# Reshaping a minibinder against a Neisseria toxin-antitoxin protein

The target, a toxin-antitoxin system protein from Neisseria (possibly one domain of it): MDSEAQRRHNRRIASIRTGKAWLMNDSKWQKIFDVVFAETGQQFAKAKMLGDERMYDMRLEIYSEDLRGYSDDWIAGPLKLSEIEYIETVLPPDVCAARLTQAIRERGQYEFEIKDQTLTIYGYL

The starting binder, a 94-residue minibinder: DDILIIHQREIGGVTIVYAQVFDEEDRINRVSIYFDGGFLKVDVLNVDNEILSFEKPRDPSEDTELIADLGDGLRLTVVVDPDGRVYLKAEQIN

In silico complex, binder last:
Amino acid sequence: MDSEAQRRHNRRIASIRTGKAWLMNDSKWQKIFDVVFAETGQQFAKAKMLGDERMYDMRLEIYSEDLRGYSDDWIAGPLKLSEIEYIETVLPPDVCAARLTQAIRERGQYEFEIKDQTLTIYGYL
Amino acid sequence: DDILIIHQREIGGVTIVYAQVFDEEDRINRVSIYFDGGFLKVDVLNVDNEILSFEKPRDPSEDTELIADLGDGLRLTVVVDPDGRVYLKAEQIN
């Protein structure tokens, strides 16, 4: 018997998605995490999940191969990449925003902004 | 009561279970269940962003039952059998 919790959650997520543009797949999240680490050394972010008012601490790492489609987060548990509305991370003070912007744009089409040394990457708008 | 098990993985022959426990308003308590140092451990990030931790010595020869109060009367019962299988039940207690 299919889980009632899973069906209810999936319906809620599907409803929220109808009103938004879905910008990121799992591969794009993996690529942008790699770019951010390579350019800044930053390993942590805060995530806003669809349908949840809270911000969760998140590692900029994909969970191991035995749990695909999730980011690693030891406090909140795994966060599903396809349900990330956006992430925010504070950049080290010596990171040049223009250079990071260029590095991100060289790797693909991403919706992001850098303001006041904070990088925001959008999964949905 | 609604529980979504996201993932189980093995560490030392015993799985770690990640679960989401929904309250009556469909808010999510995020739960991790694992073994460390001979203890059954349950860590929770509840709907109010409180971090709760529960632990109980594991009995490798009999079922181990741990009851975790998640807040607002929501109770999670965790049972681990000697083979390491994890059973979860959530119950709203007013």

The site on the target included a helical stretch from Glu4 to Arg12, the strand residue Tyr56, and loops bearing Arg54, Tyr63, Asp66, Leu67, Tyr70 and Ile75 through Leu79. The binder met it mainly through its strands. All structures and binding effects described here were computed, and none was tested by experiment.

Each step applied mutations to the running best, initially the starting binder.

## 1. D26K/R30S/I51V

Consider D26K/R30S/I51V, which was predicted to worsen binding greatly. The binder's Asp26 had formed a salt bridge with target Arg8, its Arg30 had lain against target Tyr56 and Ala76, and its Ile51 had touched target Ile75. The variant had no reliable pose, so its contacts were unknown. Lysine may have repelled Arg8, and serine may have left a gap. All three mutations were dropped.

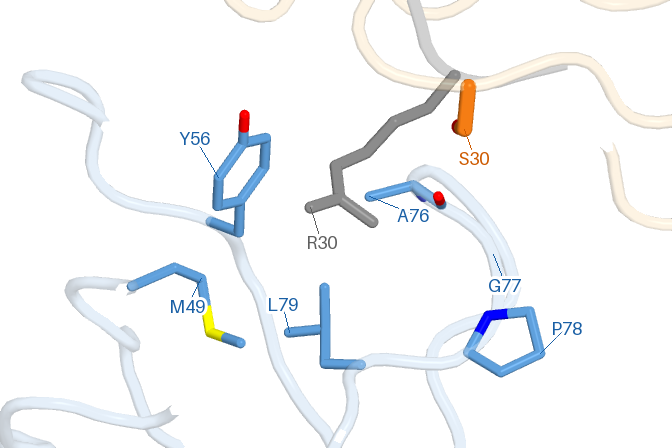
R30S near target Tyr56 and Ala76, overlaid on the earlier pose, with the old side chain gray, the new one orange and the target's residues blue. These views use one predicted model apiece and draw its polar contacts as dashes; the description keeps to bonds found in a majority of the models.

## 2. H7I/R30L

Carrying H7I/R30L, the design was expected to be a much weaker binder than the running best. Its His7 had rested against target Asp66 and Leu67, while its Arg30 had hydrogen-bonded to target Tyr56. Neither isoleucine nor leucine can make side-chain hydrogen bonds, a possible handicap here, but no dependable complex emerged to check this. The pair was discarded.

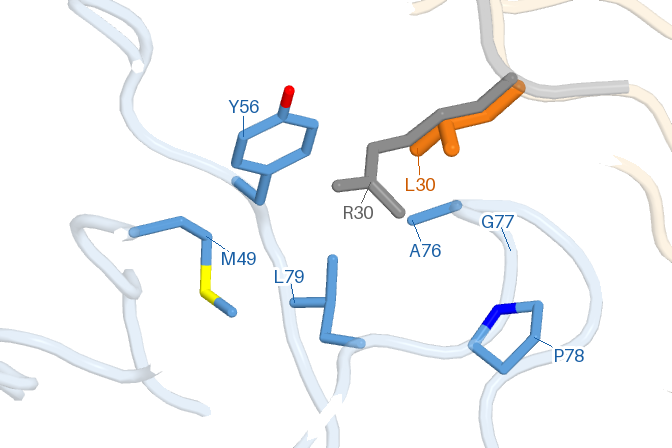
R30L beside target Tyr56, Ala76 and Leu79.

## 3. F22A/R30K/I51T

Predicted binding by the F22A/R30K/I51T variant trailed that of the running best. The binder's Phe22 had covered target Ala5 and His9, whereas alanine only grazed Ala5, and Thr51 lost hold of target Ile75. Binder Lys30 still lay along target Tyr56 and Ala76, reached Gly77 and Leu79, and hydrogen-bonded to the Ala76 backbone.

A long, positive side chain thus seemed to fit position 30, and the cost may have come from lost hydrophobic contact at the other two sites. The variant was set aside.

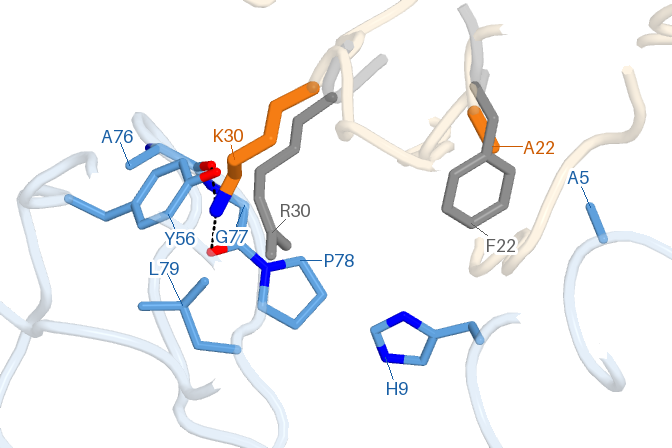
R30K and F22A with target Ala5, His9, Tyr56 and Ala76.

## 4. R9L/Y18V

R9L/Y18V sharply weakened modeled binding. The binder's Arg9 and Tyr18 had both packed against target Tyr63 and hydrogen-bonded to it, and Tyr18 had also covered target Gly77 and Pro78. Shorter, nonpolar replacements could not supply those bonds, which may explain why the variant could not be placed with confidence. Neither was kept.

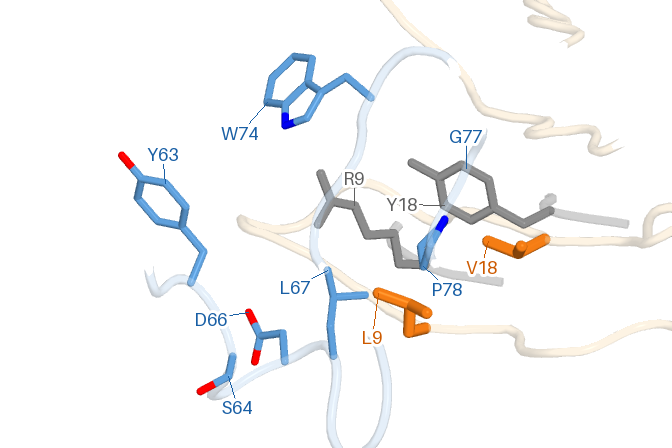
Y18V and R9L around target Tyr63, Gly77 and Pro78.

## 5. I11K/R30L

Given I11K/R30L, the variant was expected to fall far short of the running best in binding the target, and its pose was uncertain. Binder Ile11 had made no consistent target contact, so suspicion fell on losing Arg30, as in step 2. An effect of Lys11 on the binder's own strand remained possible. Both mutations were left behind.

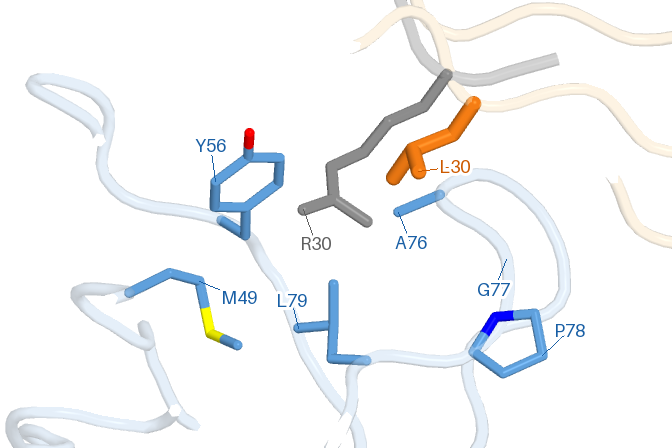
R30L among target Tyr56, Ala76, Pro78 and Leu79.

## 6. Y18K/R30S/S32N

With Y18K/R30S/S32N in the binder, predicted binding went down steeply. No trustworthy pose was found. Binder Ser32 had lacked a steady partner, but Tyr18 and Arg30 had together covered target Ala76 to Pro78. Lysine offers no flat ring and serine little reach, so that loop probably lost much of its support. The running best stood.

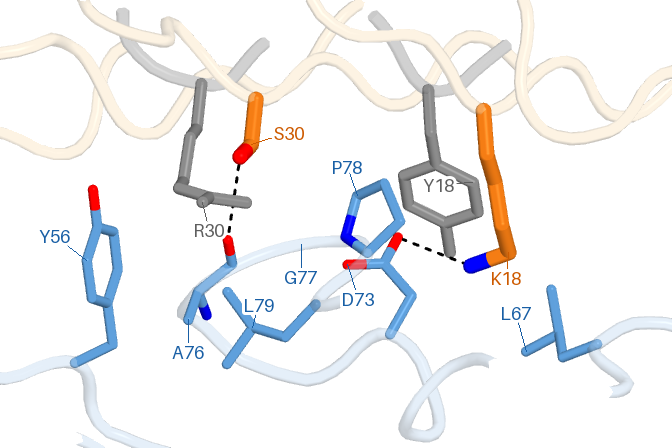
Y18K and R30S near target Tyr56 and the loop from Ala76 to Leu79.

## 7. L4F/Y18L/F22Y

Consider L4F/Y18L/F22Y, which was computed to worsen binding severely. Binder Leu4 and Phe22 had touched the target helix, the former at Gln6 and the latter at Ala5 and His9. Y18L removed the ring and hydroxyl that had engaged target Tyr63, making it a plausible culprit. With three changes and no credible complex, that stayed a guess, and none was retained.

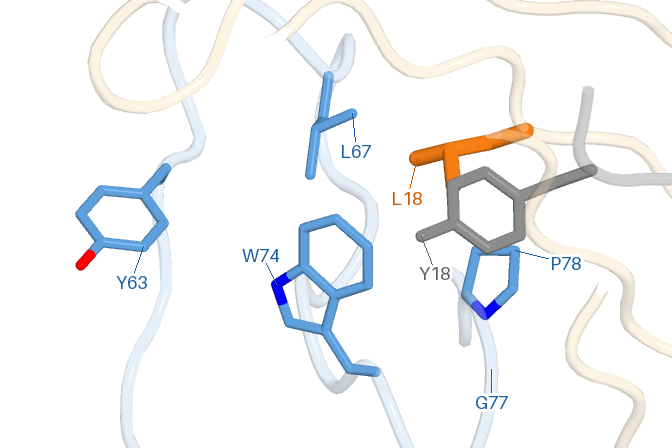
Y18L beside target Tyr63, Gly77 and Pro78.

## 8. L45I/N49Y

Carrying L45I/N49Y, the design was predicted to be a weaker binder than the running best. Its Ile45 kept leucine's contacts with target Tyr56 and Ala76 and added Ile75, while its Tyr49 lay against target Arg54 as asparagine had. However, the backbones of binder Ile28 and Asn46 lost their hydrogen bonds to Arg54.

Binder Ser32 gained a bond to the target's Ile75 backbone, but disturbing Arg54 apparently cost more. The pair was dropped.

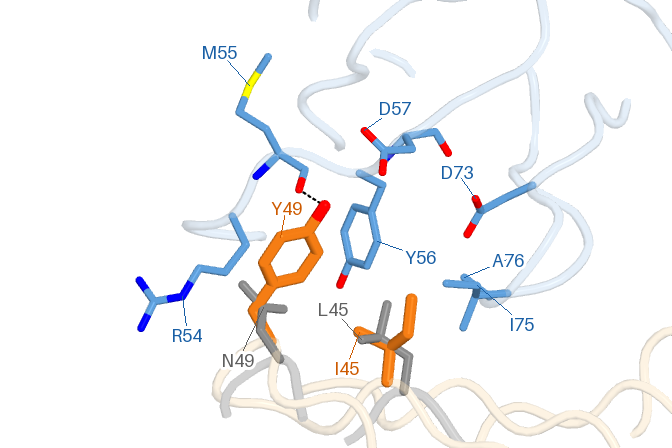
L45I and N49Y with target Arg54, Tyr56, Ile75 and Ala76.

## 9. L4I/D26S/N49F

Modeled binding by the L4I/D26S/N49F variant lagged far behind that of the running best. Serine at binder position 26 could not maintain the salt bridge to target Arg8. The other mutations put a branched isoleucine near target Gln6 and another ring near target Arg54. Any of these could have mattered, and the pose was too uncertain to say. None went forward.

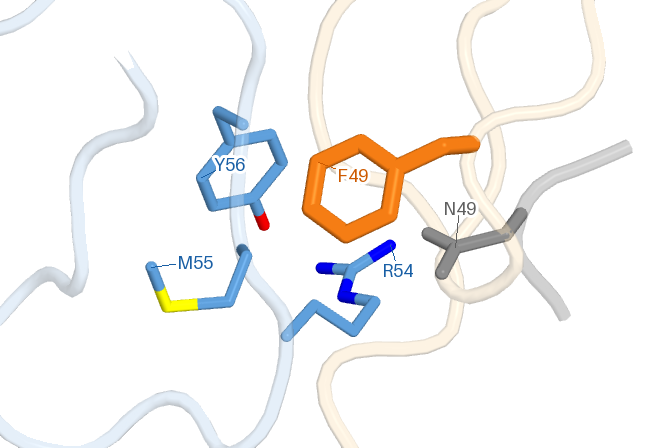
N49F near target Arg54, Met55 and Tyr56, overlaid on the earlier pose.

## 10. L4Y/D48K

L4Y/D48K improved predicted binding. Binder Tyr4 kept leucine's packing against target Gln6 and added a hydrogen bond to it, which suited this partly polar helix face. Binder Lys48 only brushed target Arg54, where aspartate had made no lasting contact.

Elsewhere, the binder's Arg9 gained a salt bridge to target Asp66, and its Ile3 backbone bonded to target Ser3. Its Arg30 lost the bond to target Tyr56 but no longer sat close to the like-charged Arg54. Tyr4 looked the likelier contributor, although it was not tested alone. This variant became the running best.

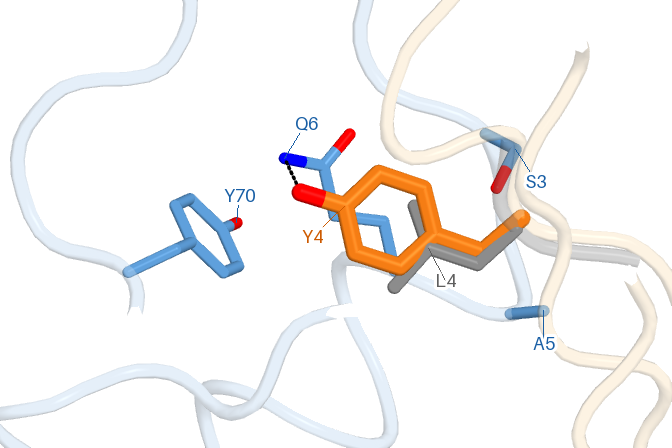
L4Y beside target Ser3, Ala5, Gln6 and Tyr70.

## 11. Y18F/R30Y/S32Y

Given Y18F/R30Y/S32Y, the variant was expected to fall well short of the running best in binding. Binder Phe18 touched target Leu67 and Pro78 but lost tyrosine's hydrogen bond to Tyr63. Binder Tyr30 retained target Tyr56 and Leu79, yet gave up arginine's contact with Ala76 and its bond to the Pro78 backbone.

Binder Tyr32 reached target Trp74, Gly77 and Pro78 and bonded to the Gly77 backbone. These additions apparently did not replace the original polar contacts, and the variant was discarded.

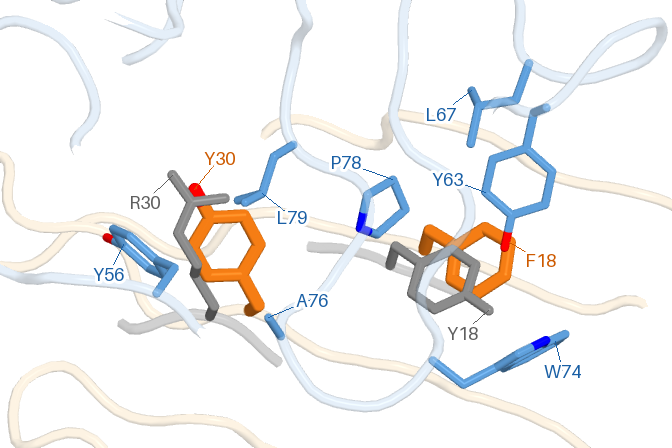
R30Y and Y18F with target Tyr56, Tyr63, Pro78 and Leu79.

## 12. D1S/Q20M/I28P

With D1S/Q20M/I28P in the binder, computed binding went up substantially. Binder Asp1 had bonded to the backbone of target Ala5, whereas Ser1 used its own backbone to bond to target Glu4. Binder Met20 packed against target His9, which glutamine had not steadily touched. Binder Pro28 preserved the backbone bond to target Arg54, and Arg30 gained one to the target's Ala76 backbone.

Less negative charge near Glu4, a flexible hydrophobic contact and a stiffer backbone could each have helped. All three mutations joined L4Y/D48K in the new running best.

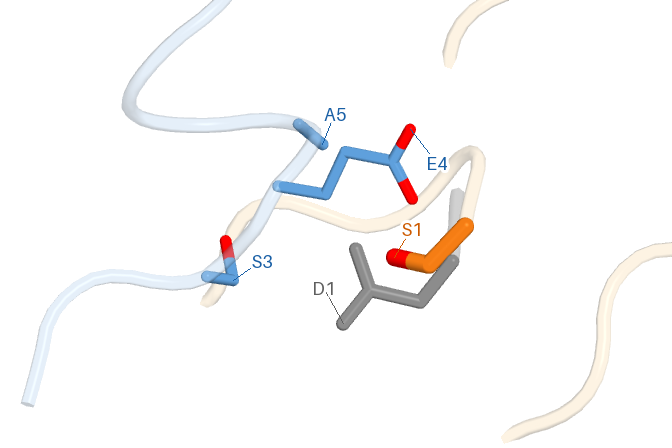
D1S beside target Ser3, Glu4 and Ala5.

## 13. R9L/R30E

Consider R9L/R30E, which was predicted to worsen binding markedly and gave no convincing pose. Binder Arg9 had engaged target Tyr63 and Asp66, while binder Arg30 had bonded to the backbone of target Ala76 and Pro78. Leucine cannot form a salt bridge, and glutamate cannot donate hydrogen bonds to backbone carbonyls, so both sites probably suffered. The arginines stayed.

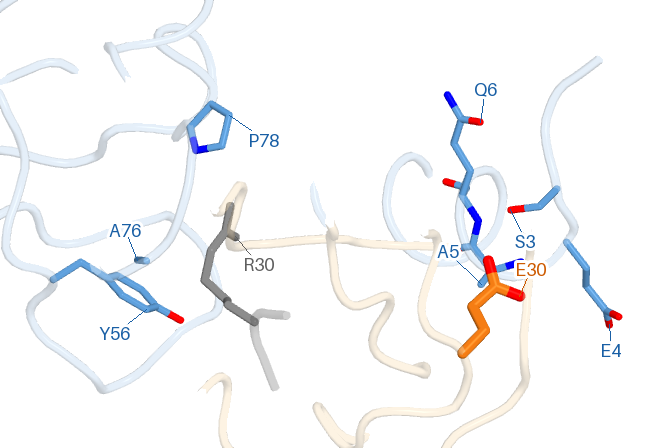
R30E near target Tyr56, Ala76 and Pro78, overlaid on the earlier pose.

## 14. D2E/M20E

Carrying D2E/M20E, the design was expected to bind far more weakly than the running best. Binder Asp2 had only skimmed target Ala5, so lengthening it seemed the smaller change. M20E replaced the hydrophobic contact on target His9 with a charge that is costly to shield from water. Without a reliable pose this was only an inference, and both mutations were dropped.

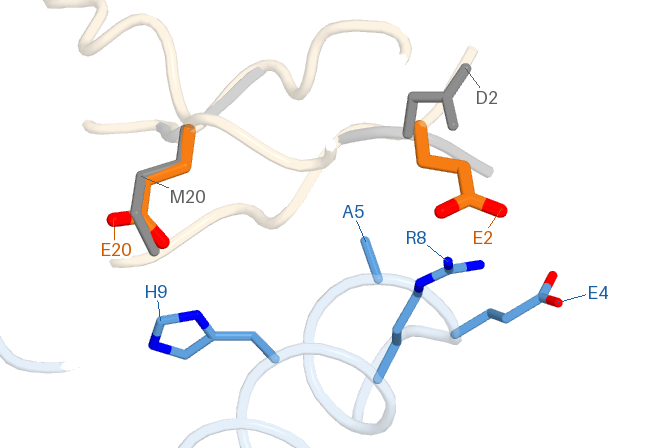
D2E and M20E near target Glu4, Ala5, Arg8 and His9, overlaid on the earlier pose.

## 15. S1E/I3A

Predicted binding by the S1E/I3A variant fell below that of the running best. Binder Glu1 traded serine's backbone bond to target Glu4 for a backbone-to-backbone bond with target Ala5. Binder Ala3, like isoleucine, made only glancing contact with target Ser3 and Ala5. The contacts explained little, though restoring an acid near Glu4 may have hurt. The running best was unchanged.

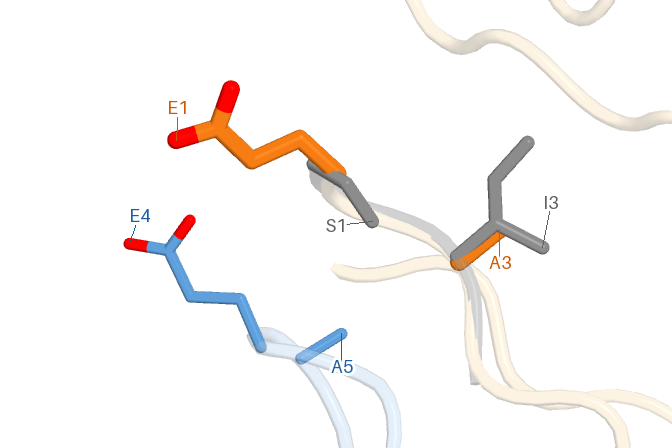
S1E and I3A beside target Glu4 and Ala5.

## 16. R9M/M20F/V47P

R9M/M20F/V47P greatly weakened modeled binding and left the pose unresolved. Methionine at binder position 9 offered length, but not arginine's hydrogen bond to target Tyr63 or salt bridge to Asp66. Binder Phe20 put a rigid ring where methionine had met target His9, and Pro47 constrained a binder loop close to target Arg54. Their effects could not be separated, and none was kept.

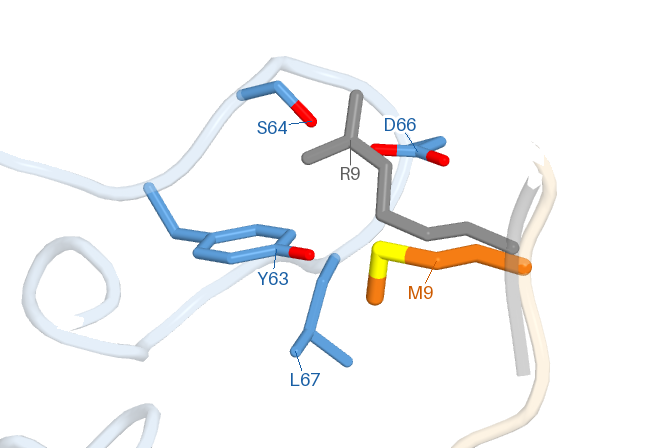
R9M near target Tyr63, Asp66 and Leu67, overlaid on the earlier pose.

## 17. Y4L/M20E

Given Y4L/M20E, the variant was expected to fall far below the running best in binding. Binder Tyr4 had by now spanned target Ala5, Gln6 and His9, but leucine reached only Gln6. Binder Glu20 also let go of His9, and binder Tyr18 lost its packing on target Tyr63 and its contacts with Asp73. Together with step 14, this suggested that covering His9 mattered. The pair was set aside.

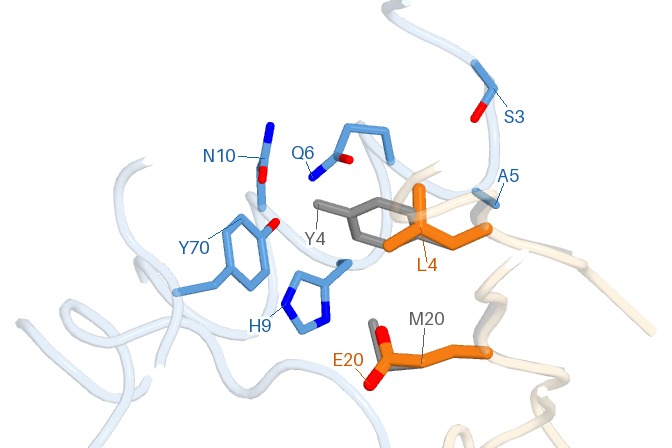
Y4L and M20E with target Ala5, Gln6 and His9.

## 18. Y4W/E62R

With Y4W/E62R in the binder, predicted binding went down. Binder Trp4 retained target Gln6 and His9 but not Ala5, while position 62 stayed clear of the target before and after. The binder's Leu45 backbone gained a bond to target Arg54, but its Tyr18 lost target Asp73 and its Arg30 lost target Leu79. The larger ring may have shifted the fit, although a charge effect from Arg62 could not be excluded. Neither was adopted.

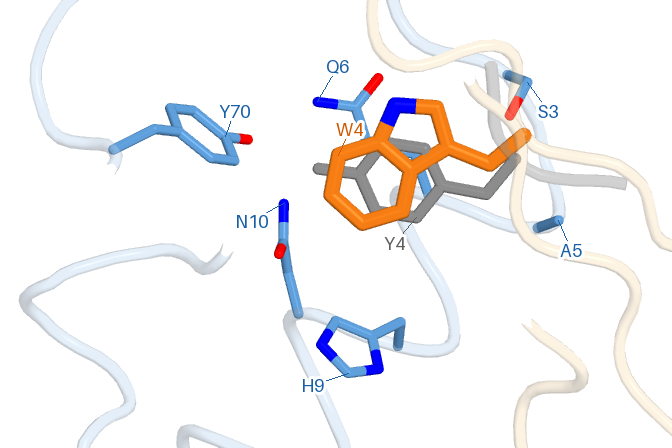
Y4W beside target Ala5, Gln6 and His9.

## What this target wants from a binder

The best design came from step 12 and carried D1S/L4Y/Q20M/I28P/D48K. Its interface was modeled with confidence, and its predicted binding far surpassed that of the starting binder.

The final binder: SDIYIIHQREIGGVTIVYAMVFDEEDRPNRVSIYFDGGFLKVDVLNVKNEILSFEKPRDPSEDTELIADLGDGLRLTVVVDPDGRVYLKAEQIN

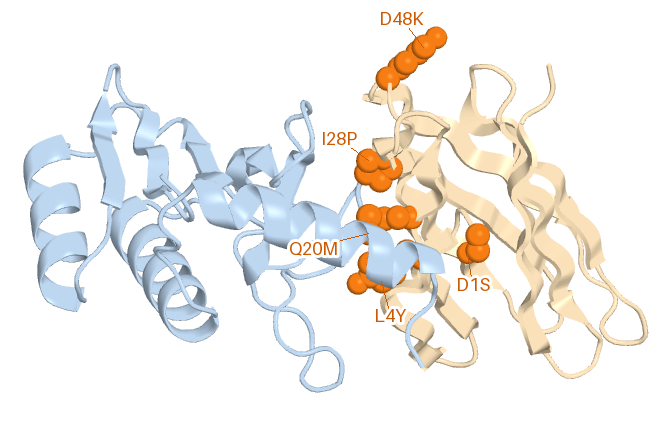
The whole final complex, with the target pale blue, the binder pale orange and the side chains that differ from the start as orange spheres.

Mutations always came in groups, so preferences at single positions were inferences. Against the target's loops, the predictions favored long or aromatic side chains with polar tips. Binder Arg9 engaged target Tyr63 and Asp66, binder Tyr18 lay on target Tyr63, Gly77 and Pro78 while bonding to Asp73, and binder Arg30 crossed target Tyr56 to reach the Ala76 and Pro78 backbone. Every variant replacing one of these scored lower in predicted binding, the one with Lys30 least severely.

Against the target helix, the predictions favored binder Tyr4, Met20 and Phe22 around target His9, an acid at binder position 26 for target Arg8, and neutral serine at position 1 near target Glu4. They also favored keeping the bonds from the binder's backbone at positions 28 and 46 to target Arg54, with binder Leu45 and Ile51 providing hydrophobic contact nearby.

The changes to avoid, by these predictions, were removing the polar tips at binder positions 9, 18 and 30, placing glutamate at 1 or 20, shrinking Phe22, losing the charge at 26, and putting a ring at 49 beside target Arg54.